# Substitutions in a nanobody against MoaD

The target is MoaD, the sulfur carrier subunit of molybdopterin synthase, from Algoriphagus.

Target sequence: MDELITVRFFGMVAEKLGKQELVLENPGNSDRLLEHLNENYPDLKEIKFSLAVNKKLCTEPSIIPIGAEVAILPPFSGG

Starting nanobody (VHH, 113 residues): QVQLQESGGGLVQAGGSLRLSCAASGNPVSDYDFGWYRQAPGKEREFVAAIYTEDYTLYADSVKGRFTISRDNAKNTVYLQMNSLKPEDTAVYYCASDFKRYWGQGTQVTVSS

Modelled complex:
Amino acid sequence: MDELITVRFFGMVAEKLGKQELVLENPGNSDRLLEHLNENYPDLKEIKFSLAVNKKLCTEPSIIPIGAEVAILPPFSGG
Amino acid sequence: QVQLQESGGGLVQAGGSLRLSCAASGNPVSDYDFGWYRQAPGKEREFVAAIYTEDYTLYADSVKGRFTISRDNAKNTVYLQMNSLKPEDTAVYYCASDFKRYWGQGTQVTVSS
Repeated sequence: MDELITVRFFGMVAEKLGKQELVLENPGNSDRLLEHLNENYPDLKEIKFSLAVNKKLCTEPSIIPIGAEVAILPPFSGG
Repeated sequence: QVQLQESGGGLVQAGGSLRLSCAASGNPVSDYDFGWYRQAPGKEREFVAAIYTEDYTLYADSVKGRFTISRDNAKNTVYLQMNSLKPEDTAVYYCASDFKRYWGQGTQVTVSS
């Protein structure tokens, strides 16, 4: 399905990238999204972050549903 | 520079409720990410809940559905509403801000059976 998703960047992640959100075609899963983000925003490799899909933390590769909101978050969780 | 002060802890019976407060000074709470953490005796500090800008919230699985994090920008305060408390929720609760750069001193929550 070729629907758009929104990726939102929060806190220090947003500040580092100078960007609060991005709209793109759904890459299908979190691994592919992270590849896209790392290729287009290499500064992400310099910071630790957590990924959430529709407000659920992703601790393993996950499918990104149609129309999902993905959040790239400072790591309050796990730490 | 943010200074954080927790309050609202205490002793409560299982099934009860408490609301913790984290008063921030310096910068507005609307500009920062906040988290609640807890540490029981002999255990590592664990994540409880976080609130990000635009009120994006996350919860640890162990508290989801029972705890609610919120903020009141007018009072410059972040809250943790804790319902349906269990003995395993007993811990010192800490408020943290800005990627855990700033921490409060902690408030004790004790849940008796």

The site on MoaD combines strand residues Phe10, Ala52, Glu69, Ala71 and Leu73 with loop residues Gly11, Asn54 to Leu57, and the tail from Pro74 to Gly79. Numbering is sequential along each chain and follows no antibody scheme. Residues below belong to the nanobody unless assigned to MoaD or the target.

All structures and outcomes here are computed rather than measured, so real binding may differ.

## The three CDR loops

The starting design has no reliable placement on MoaD, so its residues have no assignable contacts. Asp33Leu/Lys100Tyr replaces a charge in CDR1 and another in CDR3. The variant ranks worse than the start. It too lacks a dependable pose, leaving no contacts to explain the drop.

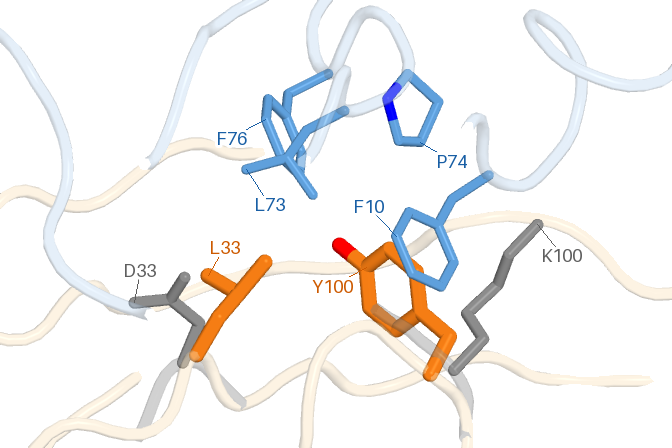
Asp33Leu/Lys100Tyr with MoaD Phe10, Leu73, Pro74 and Phe76, the old binder laid onto the new pose, with old side chains gray, new ones orange and target residues blue. The close-ups each come from a single predicted structure, whose polar contacts are dashed; the text counts only contacts that most of the models share.

Asp33Asn/Phe34Trp/Phe99Ser alters the same two loops. It ranks about level with the start, which is retained, and the pose remains uncertain.

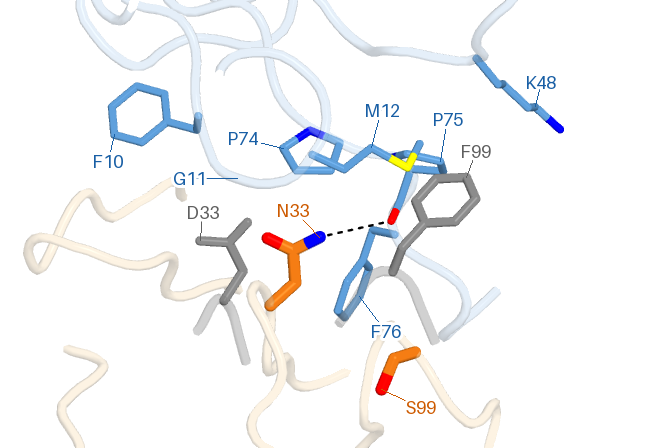
Asp33Asn and Phe99Ser with MoaD residues including Phe10, Met12 and Phe76.

Thr53Pro/Thr57Pro puts two prolines into CDR2. Predicted affinity is lower. No trustworthy pose emerges, and the effects of the two prolines cannot be separated.

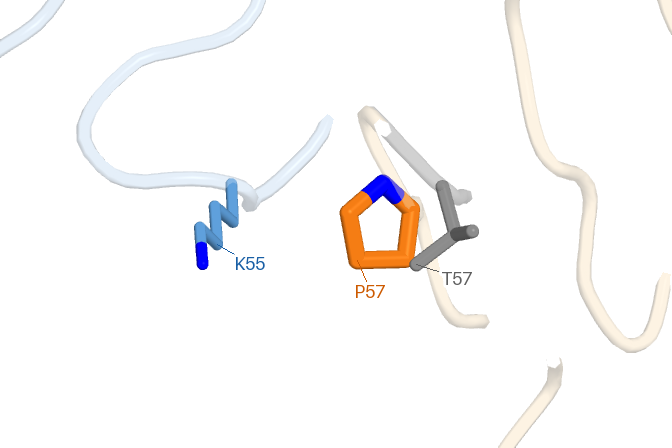
Thr57Pro with MoaD Lys55.

Phe34Tyr/Thr57Pro pairs one of those prolines with an added hydroxyl in CDR1. This ranks higher and becomes the best design so far. The nanobody now has a defined pose, with Pro57 against MoaD Lys55 and Tyr34 grazing MoaD Phe76. Proline may steady CDR2 beside the target loop, but its presence in the previous variant shows that it does not guarantee a gain.

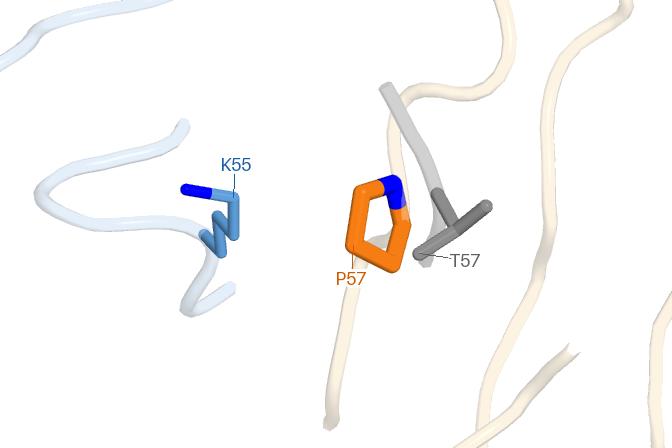
Thr57Pro beside MoaD Lys55.

In Asp31Ser/Asp33Asn/Arg101Lys, the outgoing Asp31 has no lasting contact, Asp33 rests on MoaD Phe76, and Arg101 brushes MoaD Gly79. The variant is a better predicted binder, and all three substitutions are carried forward. Ser31 stays free, Asn33 keeps the contact with target Phe76, and Lys101 lightly meets target Ser77. A neutral amide may suit the aromatic ring better than a carboxylate, although Asp33Asn brought no net gain earlier with different partners.

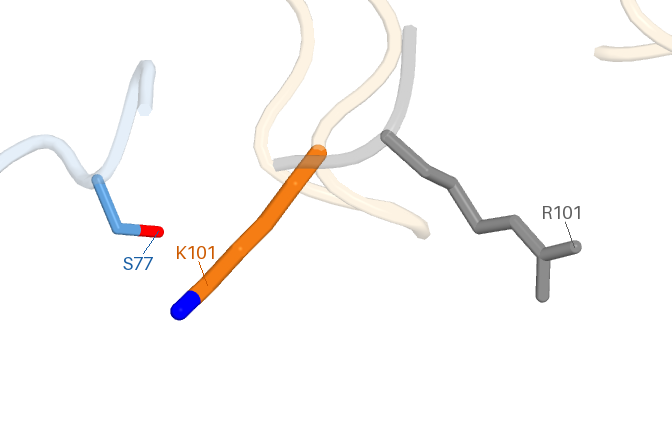
Arg101Lys with MoaD Ser77.

## CDR2 and the target strands

Tyr56Arg/Pro57Gly/Tyr59Glu changes three CDR2 residues. Tyr56 lies against MoaD Phe10, Lys55, Ala71 and Leu73, and hydrogen bonds to the target's Glu69 and Lys55 backbone. Pro57 leans on target Lys55, while Tyr59 pairs backbone to backbone with target Lys55 and Leu57. Predicted affinity is far lower, and the pose becomes unreliable. Arginine could in principle pair with the target glutamate, but probably covers the nonpolar patch poorly, and glycine may loosen the backbone.

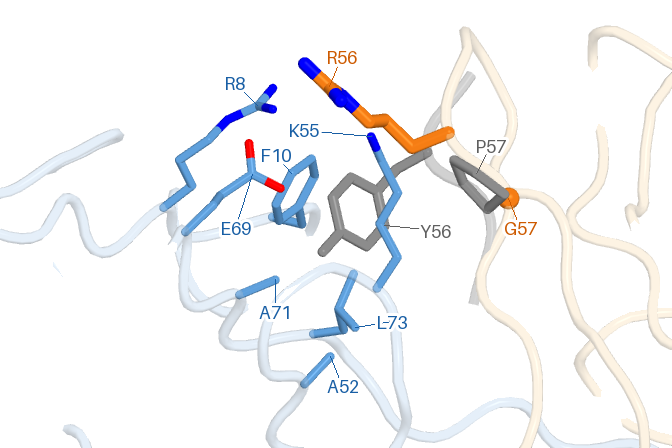
Tyr56Arg and Pro57Gly laid onto the earlier design's pose, with MoaD Phe10, Lys55, Glu69, Ala71 and Leu73.

Leu58Thr/Tyr59Phe replaces the leucine that sits on MoaD Leu57 and Leu73 and removes the hydroxyl from backbone-paired Tyr59. It ranks far worse than the best design so far, with no dependable placement. Phenylalanine can make the same backbone bonds, so suspicion falls on the smaller, more polar threonine, though neither change is tested alone.

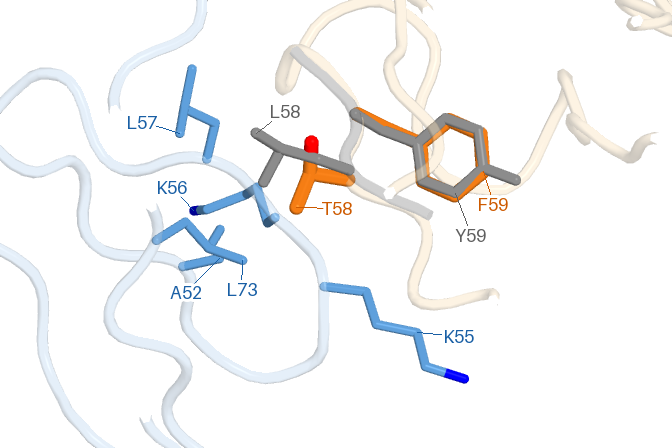
Leu58Thr/Tyr59Phe with MoaD Ala52, Lys55, Lys56, Leu57 and Leu73.

## Around MoaD Phe76 and Lys55

Gly35Leu/Tyr56Asp/Ser97Asn exchanges the tyrosine on the target strands and two small residues: Gly35 skims MoaD Phe76, and Ser97 skims MoaD Phe76 and Ser77. The result is a much poorer predicted binder whose pose is unresolved. Aspartate would remove the ring and bring a negative charge near target Glu69, while Leu35 may crowd the target's tail.

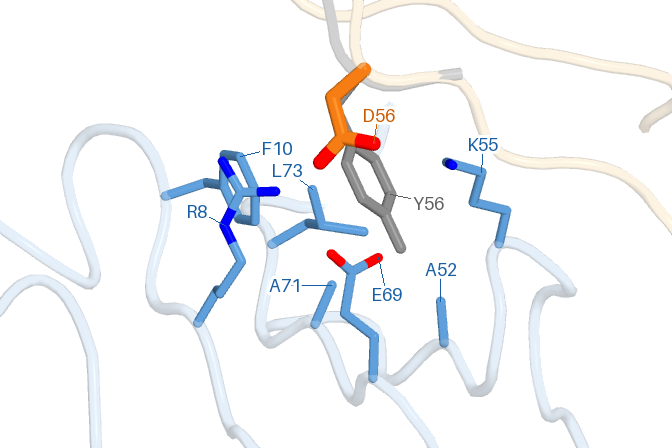
Tyr56Asp laid onto the earlier design's pose, with MoaD Phe10, Lys55, Glu69 and Leu73.

Ala96Val/Ser97Ile enlarges Ala96, which lies against MoaD Phe76, and its lightly engaged neighbor Ser97. Predicted affinity is about unchanged, and the pair is not adopted. Val96 reaches target Phe76 and Gly78, but Ile97 has no persistent contact and Trp103 loses its packing on target Gly79. These gains and losses may cancel.

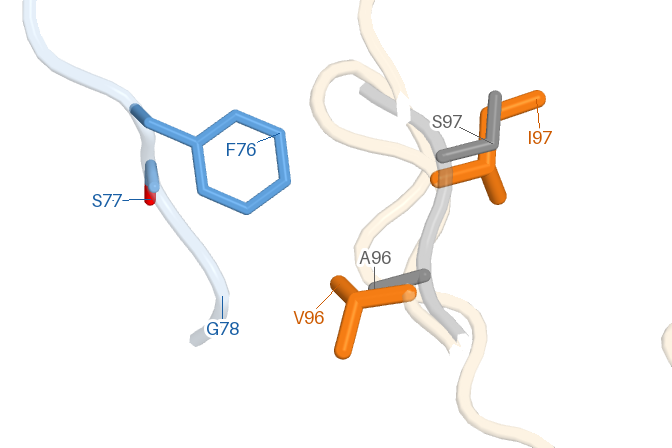
Ala96Val/Ser97Ile with MoaD Phe76, Ser77 and Gly78.

Gly35Ile/Tyr56Arg again changes the glycine near MoaD Phe76 and the tyrosine bonded to MoaD Glu69. The variant ranks far lower and cannot be placed with confidence. Loss of the aromatic ring would fit both earlier replacements of Tyr56, but bulk at position 35 may contribute.

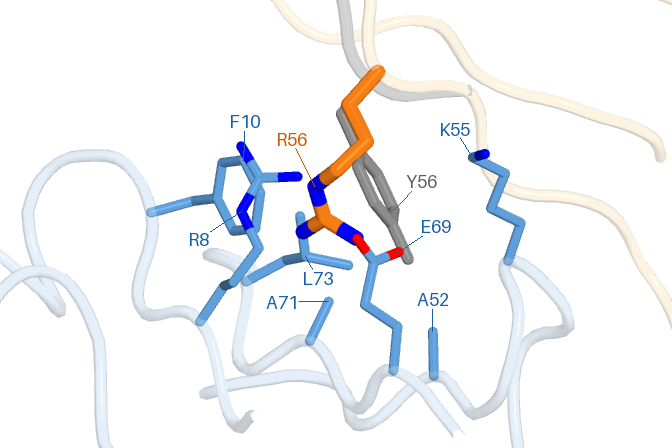
Tyr56Arg laid onto the earlier design's pose, with MoaD Arg8, Phe10, Lys55 and Glu69.

Tyr34Phe/Pro57Ser restores the original residue at the edge of MoaD Phe76 and replaces the proline on MoaD Lys55. Predicted affinity is lower. Phe34 keeps a glancing contact, while Ser57 only brushes target Lys55, which Leu58 now packs against. Tyr56 loses its hydrogen bond to target Glu69, and Ala96 no longer rests on target Phe76. One reading is that proline helps orient the neighboring tyrosine.

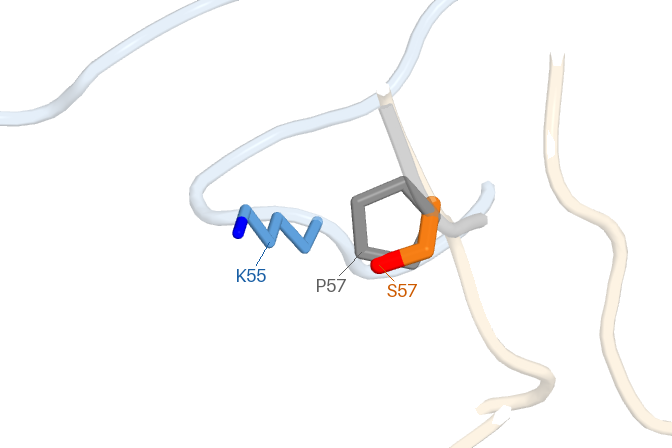
Pro57Ser with MoaD Lys55.

Pro57Thr/Lys100Pro replaces the same proline on MoaD Lys55 and a CDR3 lysine with no regular target partner. This one ranks much worse. Thr57 makes only slight contact with target Lys55, and Pro100 stays off the target. Tyr56 again loses its bond to target Glu69, and packing is lost between Leu58 and target Leu73 and between Ala96 and target Phe76. The pattern supports a shaping role for Pro57, though Pro100 could also distort CDR3.

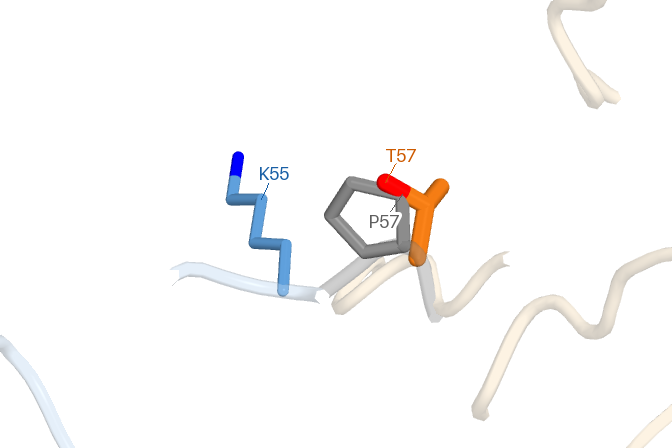
Pro57Thr with MoaD Lys55.

Tyr34Phe/Gly35Glu/Leu58Ile alters two residues bordering MoaD Phe76 and the leucine on MoaD Leu57 and Leu73. It is a far poorer predicted binder, and the pose shifts. Phe34 disengages, Glu35 presses on target Phe76, and Ile58 meets target Ala52, Lys55, Leu57 and Leu73. Tyr52 gains packing on target Phe10 and Phe76, as does Tyr56 on target Arg8. However, MoaD Phe76 loses its packing with Asn33 and Tyr37 and its backbone hydrogen bond with Tyr52. Glutamate may push that ring out of its seat, at a cost the new contacts do not repay.

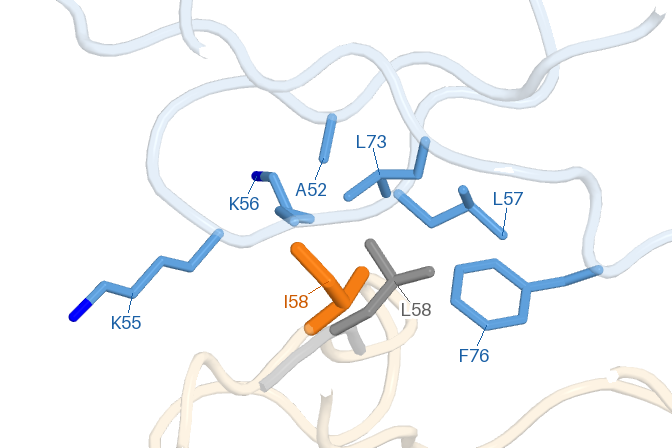
Leu58Ile with MoaD Ala52, Lys55, Leu57, Leu73 and Phe76.

Gly35Phe/Tyr56Trp adds a ring next to MoaD Phe76 and enlarges the one lying on MoaD Phe10 and Leu73. Predicted affinity is much lower, with no settled pose. Tryptophan is aromatic but differs from tyrosine in shape and hydrogen bonding, and Phe35 may lack room. Either could account for the result.

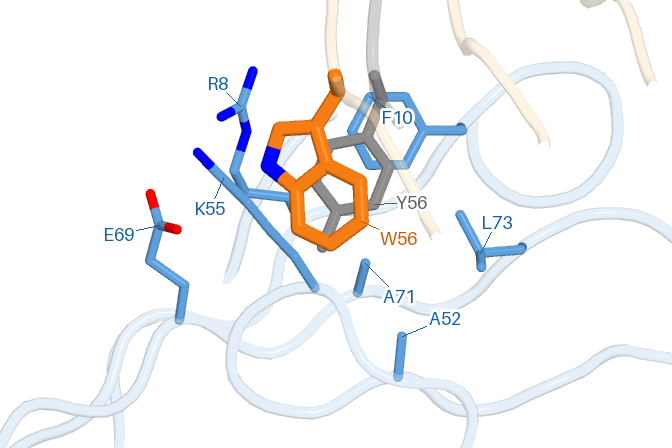
Tyr56Trp with MoaD Phe10, Lys55, Glu69, Ala71 and Leu73.

## The loop flanks and the MoaD tail

Pro28Thr/Ser31Leu/Pro57Thr changes two CDR1 residues without stable target contacts, plus the proline on MoaD Lys55. It ranks far below the best design so far, and its placement is uncertain. This agrees with the other variants that remove Pro57, although a change in CDR1 shape is also possible.

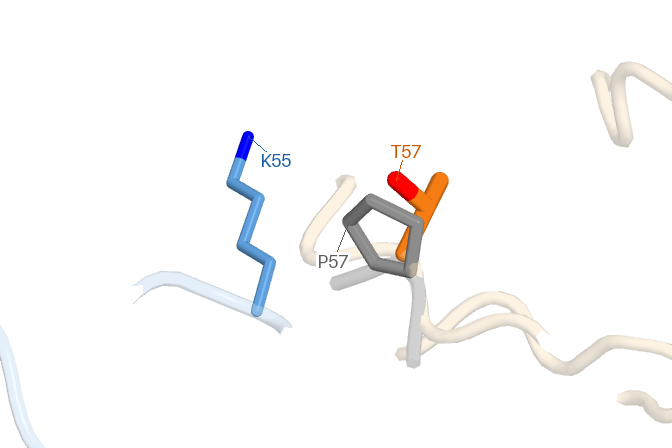
Pro57Thr beside MoaD Lys55.

Tyr34Gly/Ala50Gly strips the side chains from Tyr34, which grazes MoaD Phe76, and Ala50, which sits against it. The variant ranks far worse and has no reliable pose. Two glycines probably remove support around the target ring and may destabilize the nanobody's own strands.

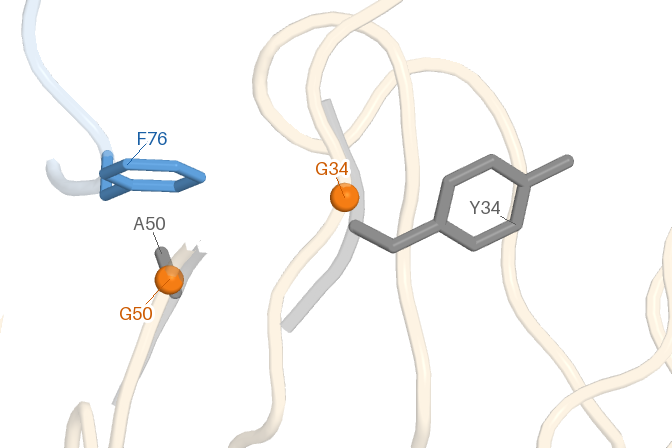
Tyr34Gly/Ala50Gly with MoaD Phe76.

Asn33Ser/Tyr52Ile/Glu54Pro spans CDR1 and CDR2. Asn33 contacts MoaD Phe76. Tyr52 lies on target Leu73 and Pro74 and hydrogen bonds to the backbone of target Pro74 and Phe76. Glu54 rests on target Phe10 and bonds to the backbone of target Gly11. Predicted affinity is far lower, and no clear pose remains. Neither isoleucine nor proline has a side chain that can hydrogen bond, which plausibly explains part of the loss.

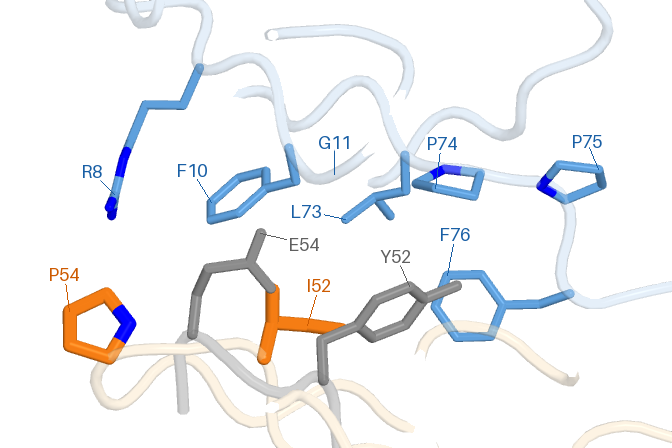
Tyr52Ile and Glu54Pro with MoaD Phe10, Gly11, Leu73, Pro74 and Phe76.

Asp55Gly/Phe99Leu changes a CDR2 residue and a CDR3 residue, neither in steady contact with MoaD. It ranks higher and becomes the best design so far. The new residues also stay off the target, and Ala96 loses its packing on target Phe76, so the contacts do not explain the gain. Glycine might ease the CDR2 turn, but its effect is not separated from that of Leu99.

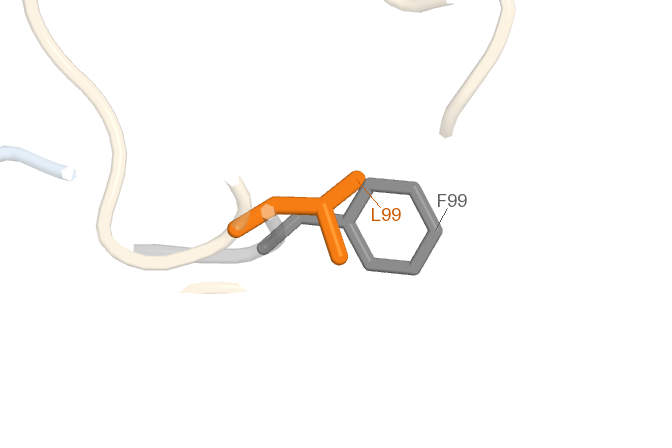
Phe99Leu, with no target residue close enough to be drawn.

Tyr52Asn/Tyr59Phe replaces the tyrosine bonded to the backbone of MoaD Pro74 and Phe76, and the one whose backbone pairs with MoaD Lys55 and Leu57. This is a much poorer predicted binder, without a dependable pose. Asparagine is probably too short to reproduce the packing and bonds of Tyr52. Both variants carrying Tyr59Phe fare badly, however, so that hydroxyl may matter too.

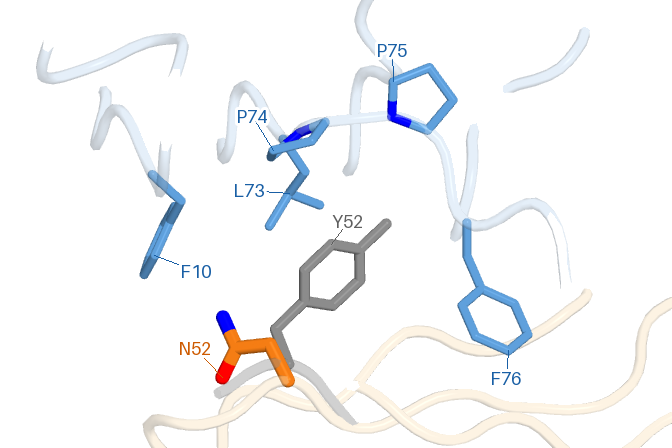
Tyr52Asn laid onto the earlier design's pose, with MoaD Phe10, Leu73, Pro74, Pro75 and Phe76.

## The whole interface

The best design overall is Asp31Ser/Asp33Asn/Phe34Tyr/Asp55Gly/Thr57Pro/Phe99Leu/Arg101Lys. It ranks far better than the start, and its interface is predicted with moderate confidence.

Final sequence: QVQLQESGGGLVQAGGSLRLSCAASGNPVSSYNYGWYRQAPGKEREFVAAIYTEGYPLYADSVKGRFTISRDNAKNTVYLQMNSLKPEDTAVYYCASDLKKYWGQGTQVTVSS

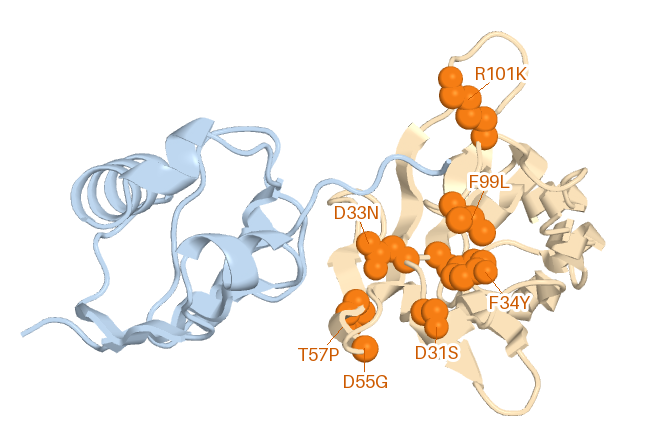
The final complex, with MoaD pale blue, the nanobody pale orange and side chains that differ from the start as orange spheres.

The predictions favor a CDR2 that combines nonpolar packing with well-placed hydrogen bonds. Tyr56 covers target Phe10, Lys55, Ala71 and Leu73 while bonding to target Glu69. Tyr52 holds the backbone of the MoaD tail, and Glu54 reaches the backbone of target Gly11. A rigid Pro57 and a hydrophobic Leu58 lead into Tyr59, whose backbone pairs with target Lys55 and Leu57. Nearby in the framework, Asp61 forms a salt bridge with target Lys56, and Lys64 lies against target Lys55 and Lys56.

They also favor an uncrowded seat for MoaD Phe76, lined by Asn33, Tyr37, Phe47, Ala50 and Asp98, with glycine at position 35. Ala96, Ser97 and Trp103 secure the target's terminal Gly78 and Gly79.

Because every variant carries several substitutions, the preference at any one position is an inference. With that limit, the predictions favor keeping tyrosine at 52, 56 and 59, proline at 57 and leucine at 58. They disfavor bulk or charge at 35, a charged residue at 56, and trimming positions 34 and 50 together to glycine.